Designing a minibinder against a DUF4760 protein

The target is a DUF4760 domain-containing protein from Algibacter: MGTYWLITAIILGAIFTYLNNQKKFVDSFYKNLTDEQLYKETIIILNKILALHDKNSDFIYSGLEDYDDLKQTISVYKESLIKYNFETILKLRSDFAPTGLFQELSIQNEWTEAYTELVDKFNIIYNTIEERLKNYS

The starting minibinder is: SEEFIEELFELAEEIQDILEDAFEDNGDYADVKEAIKGPLRKLIELIAAEKAEDDNDPPITEEQLEELVELILEIVELILESQ

A model of the two together, with the target as the first chain:
């Protein structure tokens, strides 16, 4: 009763909060995650990017050779993110920047709407991790 | 309204019952998330429709609905993993 009642109340609160201010809700969701959870959410973003591609996808302007190259690139990123490696977060910032790997892939493979959502989420994660690192020092 | 509140409590109880049954019977997170998706979408649509009428807001888009469902399911998983 107690735990499941609490979960139900949280669900209702989330719905009302999101409908009242979508951007504030989404920002708050990420800003209240632990460092471990923030790195896990970054891995989820990478898995979504990989899922948008297959062997028939277009890689000609990305600097990647083929789908296997994308898989390997994401795999290396994910192994590093499990270890909370901030340098990988910095590399990902470049990949999400204008003309970066993920923006080019999104244009070539027609997922620019999903790209906008993913980059917005990544930017929130990046800013949260960066701010926390400043406070640790 | 009384009708809105009654429907709200019915959907909330349905979600709570699914959560209680799944975990008392050793359900896993994938089964739980799939089971609550339907009632969760209905609950969001109910609240969004009431808010749109009261506040004269645009209706919730399908993209917003899918985003909110995904975020709520992540919140539920995080809470359940912390047990």

Every structure and every verdict on binding here comes from prediction, not measurement.

Our first variant makes the changes Q16N and L71F in the starting design, our baseline until something improves on it. Binder Gln16, in helix 1, rests on target Tyr4, and binder Leu71, in helix 3, on target Phe25 and Phe29. Is this variant going to bind worse? Yes, it is predicted to be far worse. It cannot be placed reliably on the target, so neither change can be singled out.

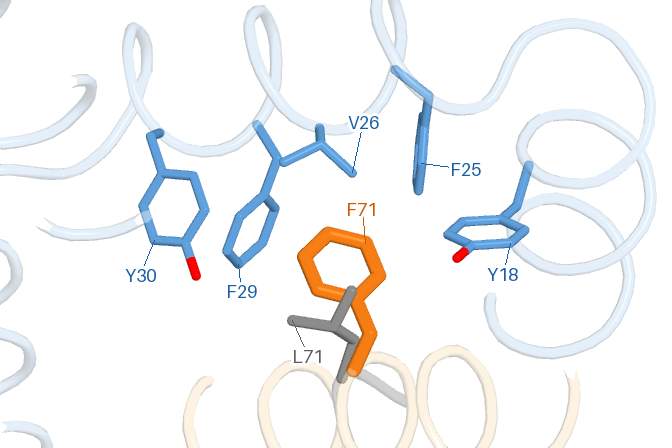
L71F near target Phe25 and Phe29, with the old side chain gray, the new one orange and target residues blue. In every panel, a dashed line is a polar contact in that particular model; the discussion ignores those that don't recur across predictions.

How would you rate E70M with E74D? In binder helix 3, Glu70 forms a salt bridge with target Lys48, while Glu74 touches target Phe29 near the similarly charged Glu41. Very harmful, the prediction says. Asp74 keeps the same neighbors, but Met70 finds no lasting partner. Losing an attraction while keeping a repulsion may explain the drop.

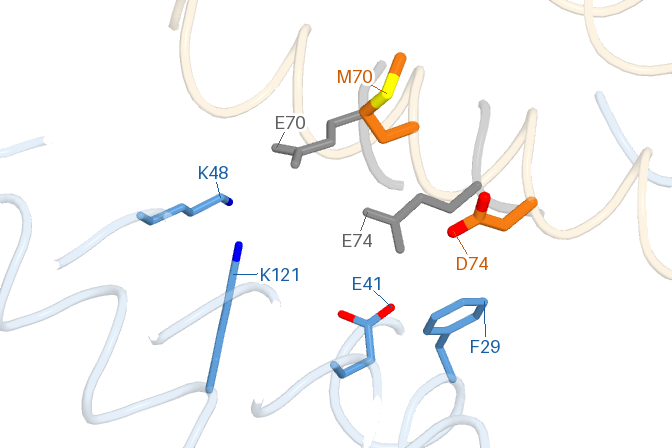
E70M and E74D with target Phe29, Glu41 and Lys48.

Which way do L68M and E74A shift affinity? Binder Leu68, in helix 3, lies against target Ile15 and Tyr18, and Glu74 against target Phe29. Neither way: predicted affinity is about unchanged, and the baseline stays. Met68 also reaches target Leu19 and Ala74 removes the repulsion, but binder Gln64 loses a backbone hydrogen bond to target Tyr18. Gains and losses may cancel.

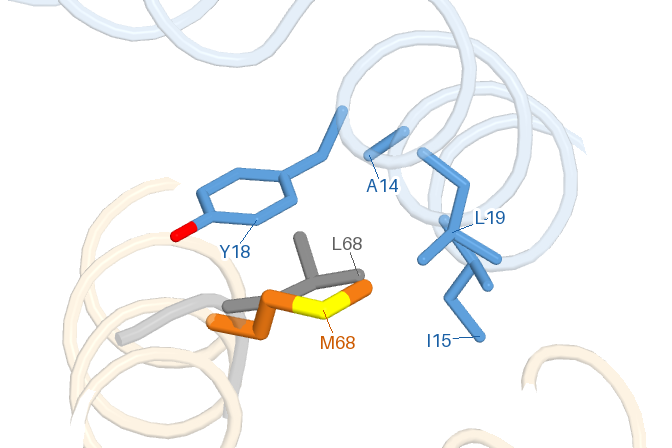
L68M with target Ile15, Tyr18 and Leu19.

Take A12L, L19F and E67Y. In binder helix 1, Ala12 grazes target Thr8 and Leu19 meets target Tyr4 and Ile7; in helix 3, Glu67 hydrogen-bonds to target Tyr18 and Gln22. Will binding suffer? Yes, severely, according to the prediction, and no dependable complex emerges. Three larger side chains may crowd the interface, though there are no contacts to confirm it.

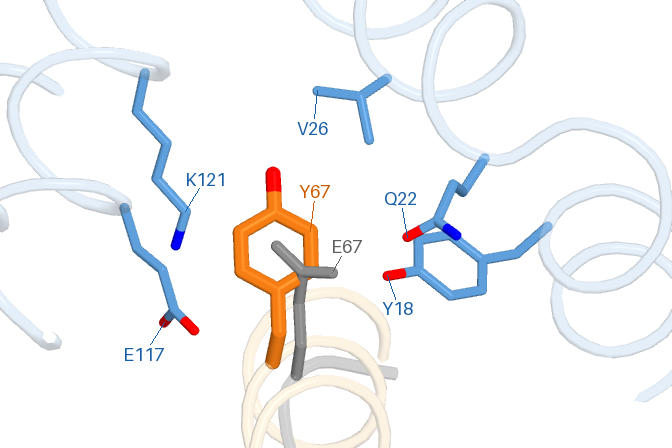
E67Y with target Tyr18, Gln22 and Glu117.

What is your verdict on L19R with L80K? Binder Leu19 sits on target Tyr4 and Ile7, and Leu80, late in helix 3, just brushes that isoleucine. Harmful to predicted binding. Arg19 hardly reaches Ile7, Lys80 has no stable contact, and binder Phe23 leaves Tyr4. Despite added packing elsewhere, this nonpolar patch seems poorly served by the two charges together.

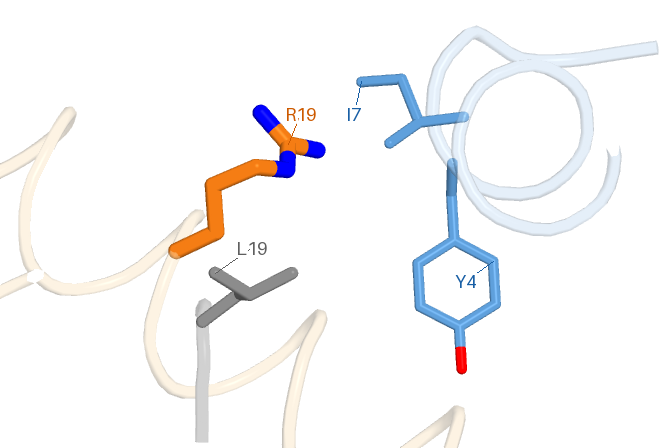
L19R with target Tyr4 and Ile7.

Now consider E6K, E20K and L71F. In binder helix 1, Glu6 has no regular partner and Glu20 touches target Tyr4; binder Leu71 lies on target Phe25 and Phe29. Where does affinity go? Upward, in the prediction, and all three changes enter the baseline. The lysines leave the contacts at their positions as they were, while Phe71 adds target Val26, Tyr30 and Lys121. A broad ring plausibly suits this aromatic patch, but L71F also appeared in the poor first variant, so its company matters and it cannot take sole credit.

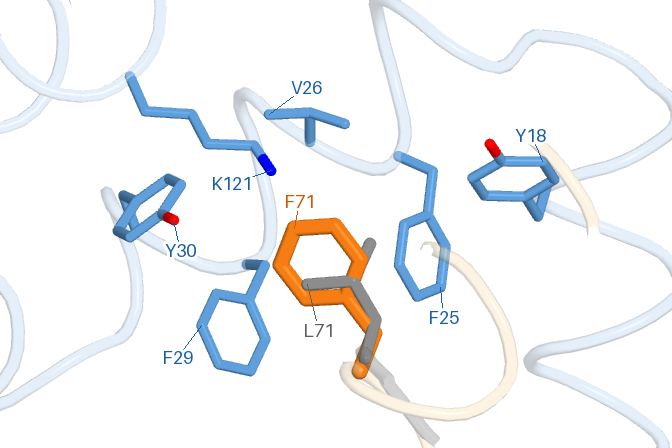
L71F with target Phe25, Val26, Phe29, Tyr30 and Lys121.

Is a variant with Q16K and I44H going to bind worse than this new baseline? Binder Gln16 now touches target Tyr4 and Trp5, and Ile44, in helix 2, touches target Ile15. Yes, it is expected to be much worse, with no convincing placement. Either a charge beside the aromatic rings or a polar histidine against isoleucine could be responsible.

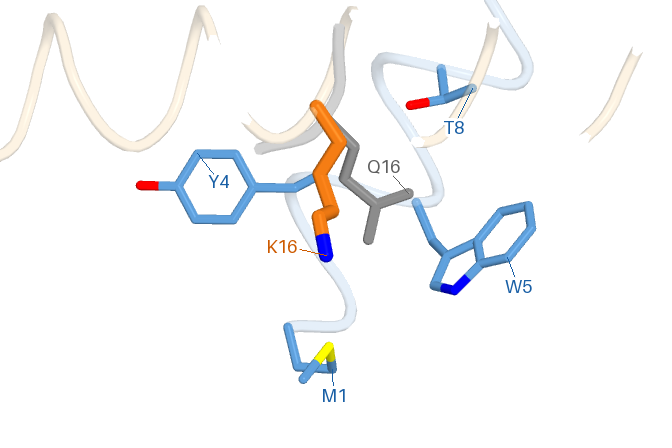
Q16K laid onto the earlier design's pose, with target Tyr4 and Trp5.

How do you rate I72L with E74R? In binder helix 3, Ile72 contacts target Ile11 and Ile15, while Glu74 still sits on target Phe29 near Glu41. Beneficial, by the prediction, and both join the baseline. Leu72 keeps the same partners. Arg74 retains Phe29, reaches target Ile44 and forms a salt bridge with Glu41, although it approaches the positive target Lys40. That lysine now pairs with binder Glu77. Turning repulsion into attraction is the likeliest explanation, though the changes are not tested separately.

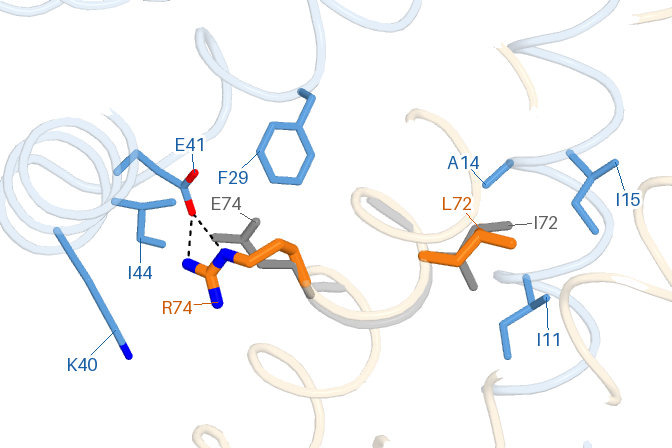
I72L and E74R with target Ile11, Ile15, Phe29, Glu41 and Ile44.

Next come Q64M, E70A and F71Q, all in helix 3. Binder Gln64 hydrogen-bonds to target Tyr18 and Gln22, Glu70 pairs with target Lys48, and Phe71 covers the aromatic patch. In which direction does affinity move? Steeply downward, as computed. No trustworthy pose remains, perhaps because hydrogen-bonding groups, a charge and a packing ring all disappear at once.

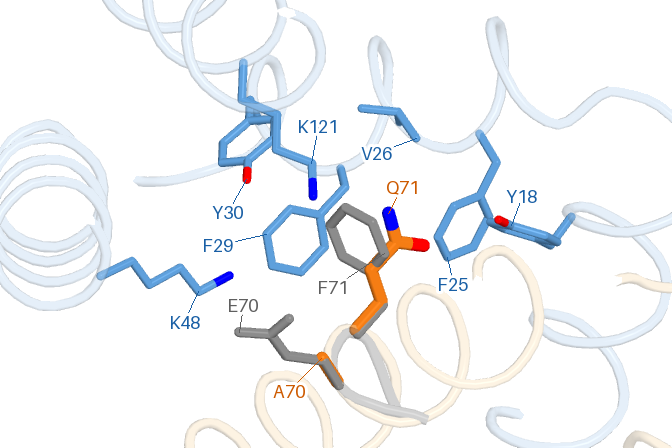
F71Q and E70A laid onto the earlier design's pose, with target Phe25, Phe29 and Lys48.

Will I5A, Q16N and E67D weaken binding? Binder Ile5, in helix 1, has no consistent contact, Gln16 hydrogen-bonds to target Trp5, and Glu67 engages target Tyr18, Gln22 and Lys121. No, predicted binding is about equal, so the baseline stands. Asn16 bonds to the backbone of Trp5, and Asp67 keeps Tyr18 and Lys121 while losing Gln22. The shorter side chains apparently preserve enough of the chemistry. Notice that Asn16 and Phe71 coexist here; the contacts do not explain why that pair fared so badly at first.

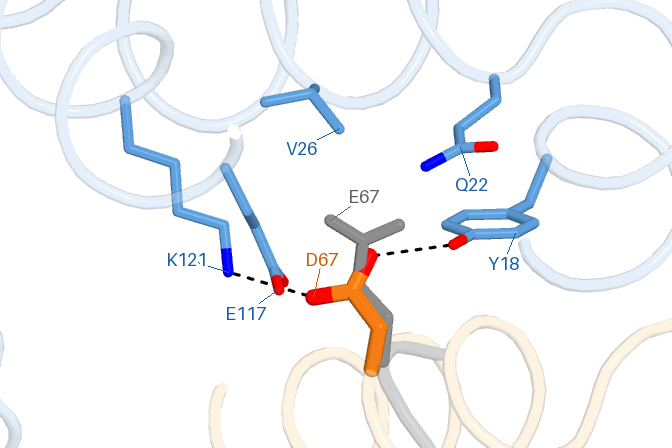
E67D with target Tyr18, Gln22 and Lys121.

How would you judge F23W, L40F and I47Y? Binder Phe23, in helix 1, meets target Tyr4; in helix 2, Leu40 meets target Ile11, and Ile47 target Ile15, Phe16 and Leu19. Neutral, the prediction suggests, and none is kept. Trp23 only skims Tyr4, Phe40 holds Ile11, and Tyr47 trades Phe16 for target Leu12. The extra bulk seems to rearrange packing without improving it.

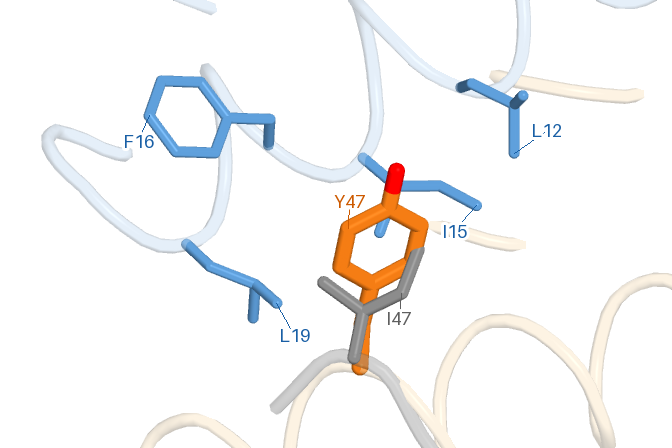
I47Y with target Leu12, Ile15, Phe16 and Leu19.

Which way will L72M and R74M push affinity? Binder Leu72 lies on target Ile11 and Ile15, and Arg74 pairs with target Glu41. Predicted affinity falls sharply. Met72 adds target Ala14, and Met74 touches target Phe29 and Glu41 but cannot form a salt bridge. Binder Glu67 and Glu70 lose their bridges too, suggesting that the new packing cannot replace this set of charge pairs.

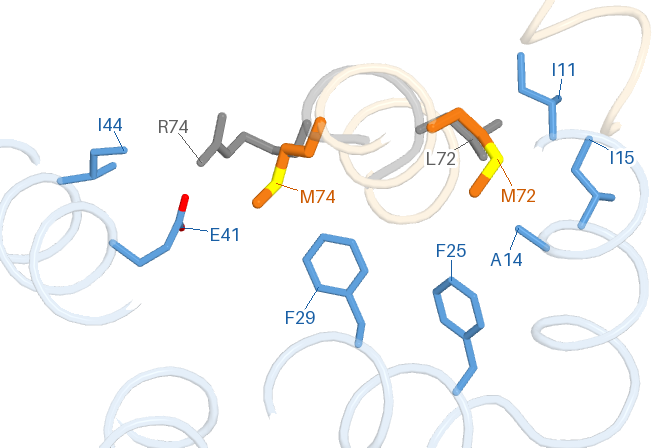
L72M and R74M with target Ile11, Ala14, Ile15, Phe29 and Glu41.

Consider K20A, K51D and E77D, one in each helix. Binder Lys20 leans on target Tyr4, Lys51 on target Leu19, and Glu77 pairs with target Lys40. Does this variant bind worse? Yes, far worse in the prediction, which yields no settled arrangement. Shorter side chains may fall short of their partners, and the binder's more negative charge could also matter.

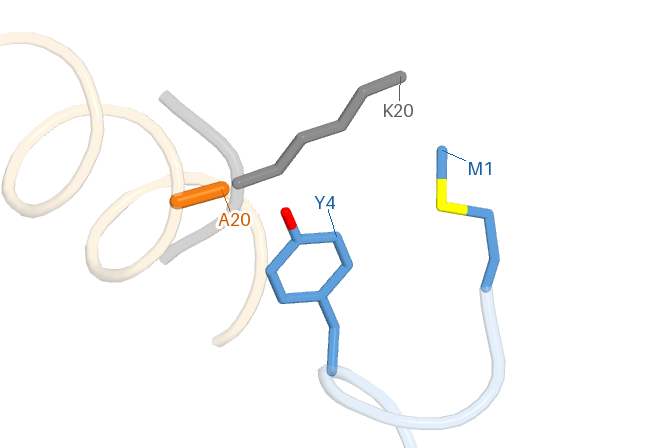
K20A laid onto the earlier design's pose, with target Met1 and Tyr4.

What do you make of E63R, L78N and I79V? At opposite ends of binder helix 3, Glu63 sits near target Glu113, while Leu78 touches target Phe29 and Gln37, and Ile79 target Ile7 and Ile10. Neutral for predicted binding, leaving the baseline in place. Arg63 forms salt bridges with target Glu113 and Glu117, but Asn78 makes only glancing contacts and Val79 loses Ile10. Better charge pairing may be offset by poorer packing.

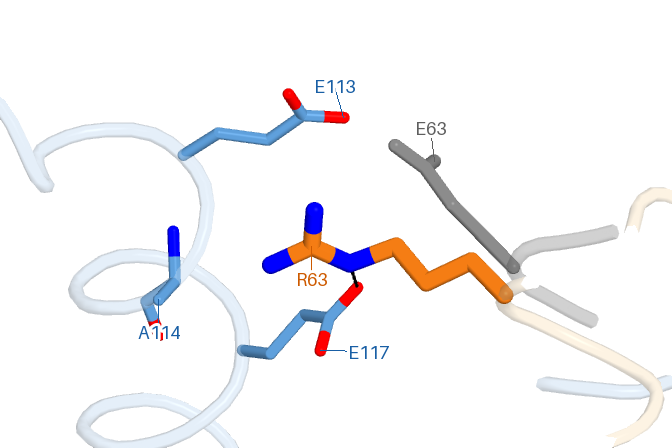
E63R with target Glu113 and Glu117.

Where do A12Q, Q16N and F71M take affinity? Binder Ala12 grazes target Thr8, Gln16 meets target Tyr4 and Trp5, and Phe71 spans the aromatic patch. Computed affinity hardly moves, so nothing is adopted. Met71 gives up target Tyr30 and Lys121, Gln12 reaches target Leu12, and Asn16 keeps both aromatic neighbors. Methionine may cover enough of the patch, helped by the new packing from helix 1.

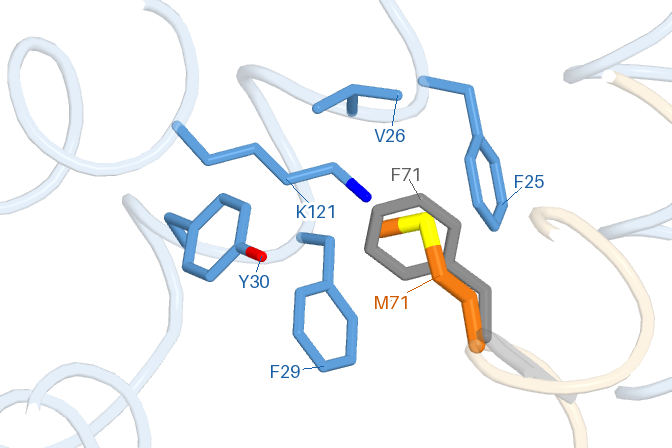
F71M with target Phe25, Val26, Phe29 and Tyr30.

Are E63L, E67K and L78Y going to hurt binding? Binder Glu63 lies near target Glu113, Glu67 bonds to target Tyr18, Gln22 and Lys121, and Leu78 rests on target Phe29 and Gln37. No, the modelled result is about equal, and the baseline holds. Leu63 has no steady partner, Lys67 exchanges the old bonds for a salt bridge with target Glu117, and Tyr78 hydrogen-bonds to target Glu41. One set of polar contacts appears to substitute for another.

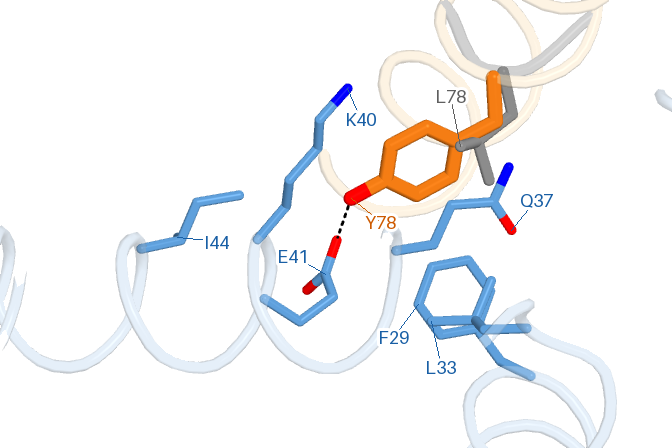
L78Y with target Leu33, Gln37 and Glu41.

How would you rate E24M, L68F and I75E? Binder Glu24, in helix 1, lightly touches target Tyr4; in helix 3, Leu68 sits on target Ile15 and Tyr18, and Ile75 on target Phe29. Very harmful, as predicted by a complex too uncertain to inspect. A rigid ring may not fit at position 68, or burying a carboxylate against Phe29 may cost too much.

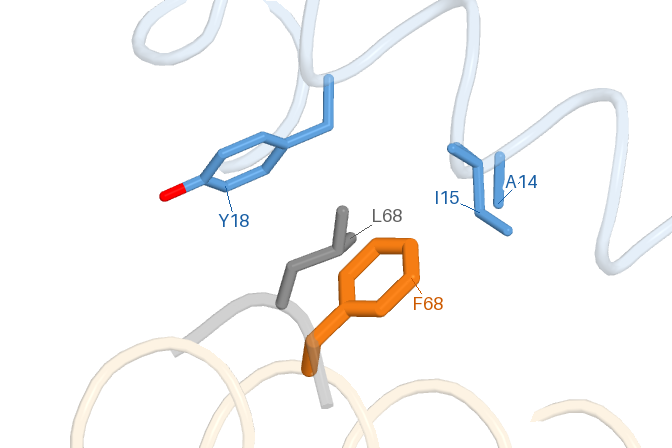
L68F laid onto the earlier design's pose, with target Ala14, Ile15 and Tyr18.

In which direction do L19I and I79K move affinity? Binder Leu19 and Ile79 both touch target Ile7, and Ile79 also meets target Ile10. Neither: expected affinity stays about level, and we keep the baseline. Ile19 adds target Tyr4, while Lys79 retains only Ile7. Lysine's long carbon chain may provide some packing while its charge stays in water.

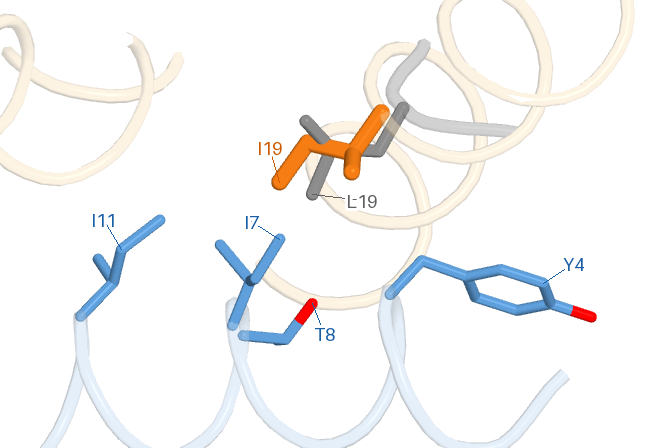
L19I with target Tyr4 and Ile7.

Will L68E with E70Y bind worse? Binder Leu68 nestles against target Ile15 and Tyr18, and Glu70 pairs with target Lys48. Yes, by a wide predicted margin. Glu68 keeps the same neighbors but brings a charge against their largely nonpolar surfaces, while Tyr70 swaps the salt bridge for a hydrogen bond to target Glu41. Either change could account for the loss.

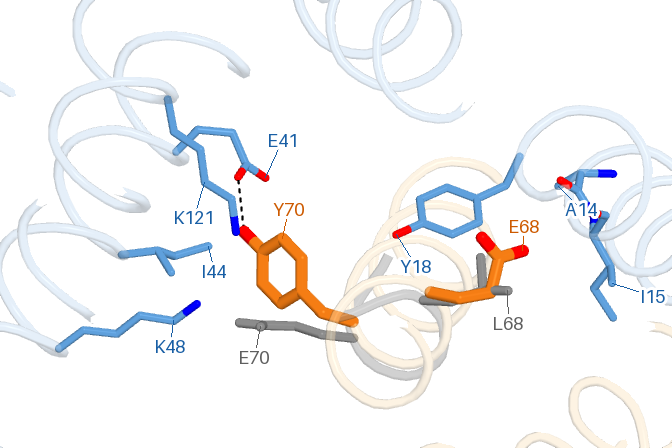
L68E and E70Y with target Ile15, Tyr18, Glu41 and Lys48.

The best design overall, predicted to bind far better than the start, carries E6K, E20K, L71F, I72L and E74R: SEEFIKELFELAEEIQDILKDAFEDNGDYADVKEAIKGPLRKLIELIAAEKAEDDNDPPITEEQLEELVEFLLRIVELILESQ

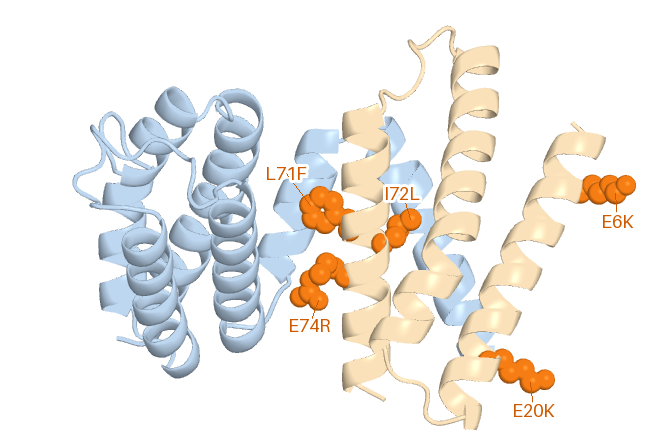
The final complex, with the target pale blue, the binder pale orange and side chains that differ from the start as orange spheres.

So what does this target want? The predictions favor a nonpolar binder face along target Ile7, Ile11, Ile15 and Leu19, supplied by binder positions 19, 40, 43, 44, 47, 68, 72, 76 and 79. They also favor a large hydrophobic residue at binder position 71 against target Phe25 and Phe29, supported by Ile75 and Leu78. Phenylalanine reaches furthest there, though methionine is tolerated in one combination.

Around that core, the predictions favor matched polar partners: binder Arg74 with target Glu41, binder Glu70 with target Lys48, an amide at binder position 16 beside target Trp5, and binder Gln64 and Glu67 near target Tyr18 and Gln22. Binder positions 63, 67, 78 and 79 accept some variety without a net gain.

They disfavor putting charges at binder positions 19, 68 and 75, or stripping several polar contacts together, and every variant that replaces Glu70 fares far worse. Because the changes always come in groups, these are inferences about combinations, and no single residue's contribution is established.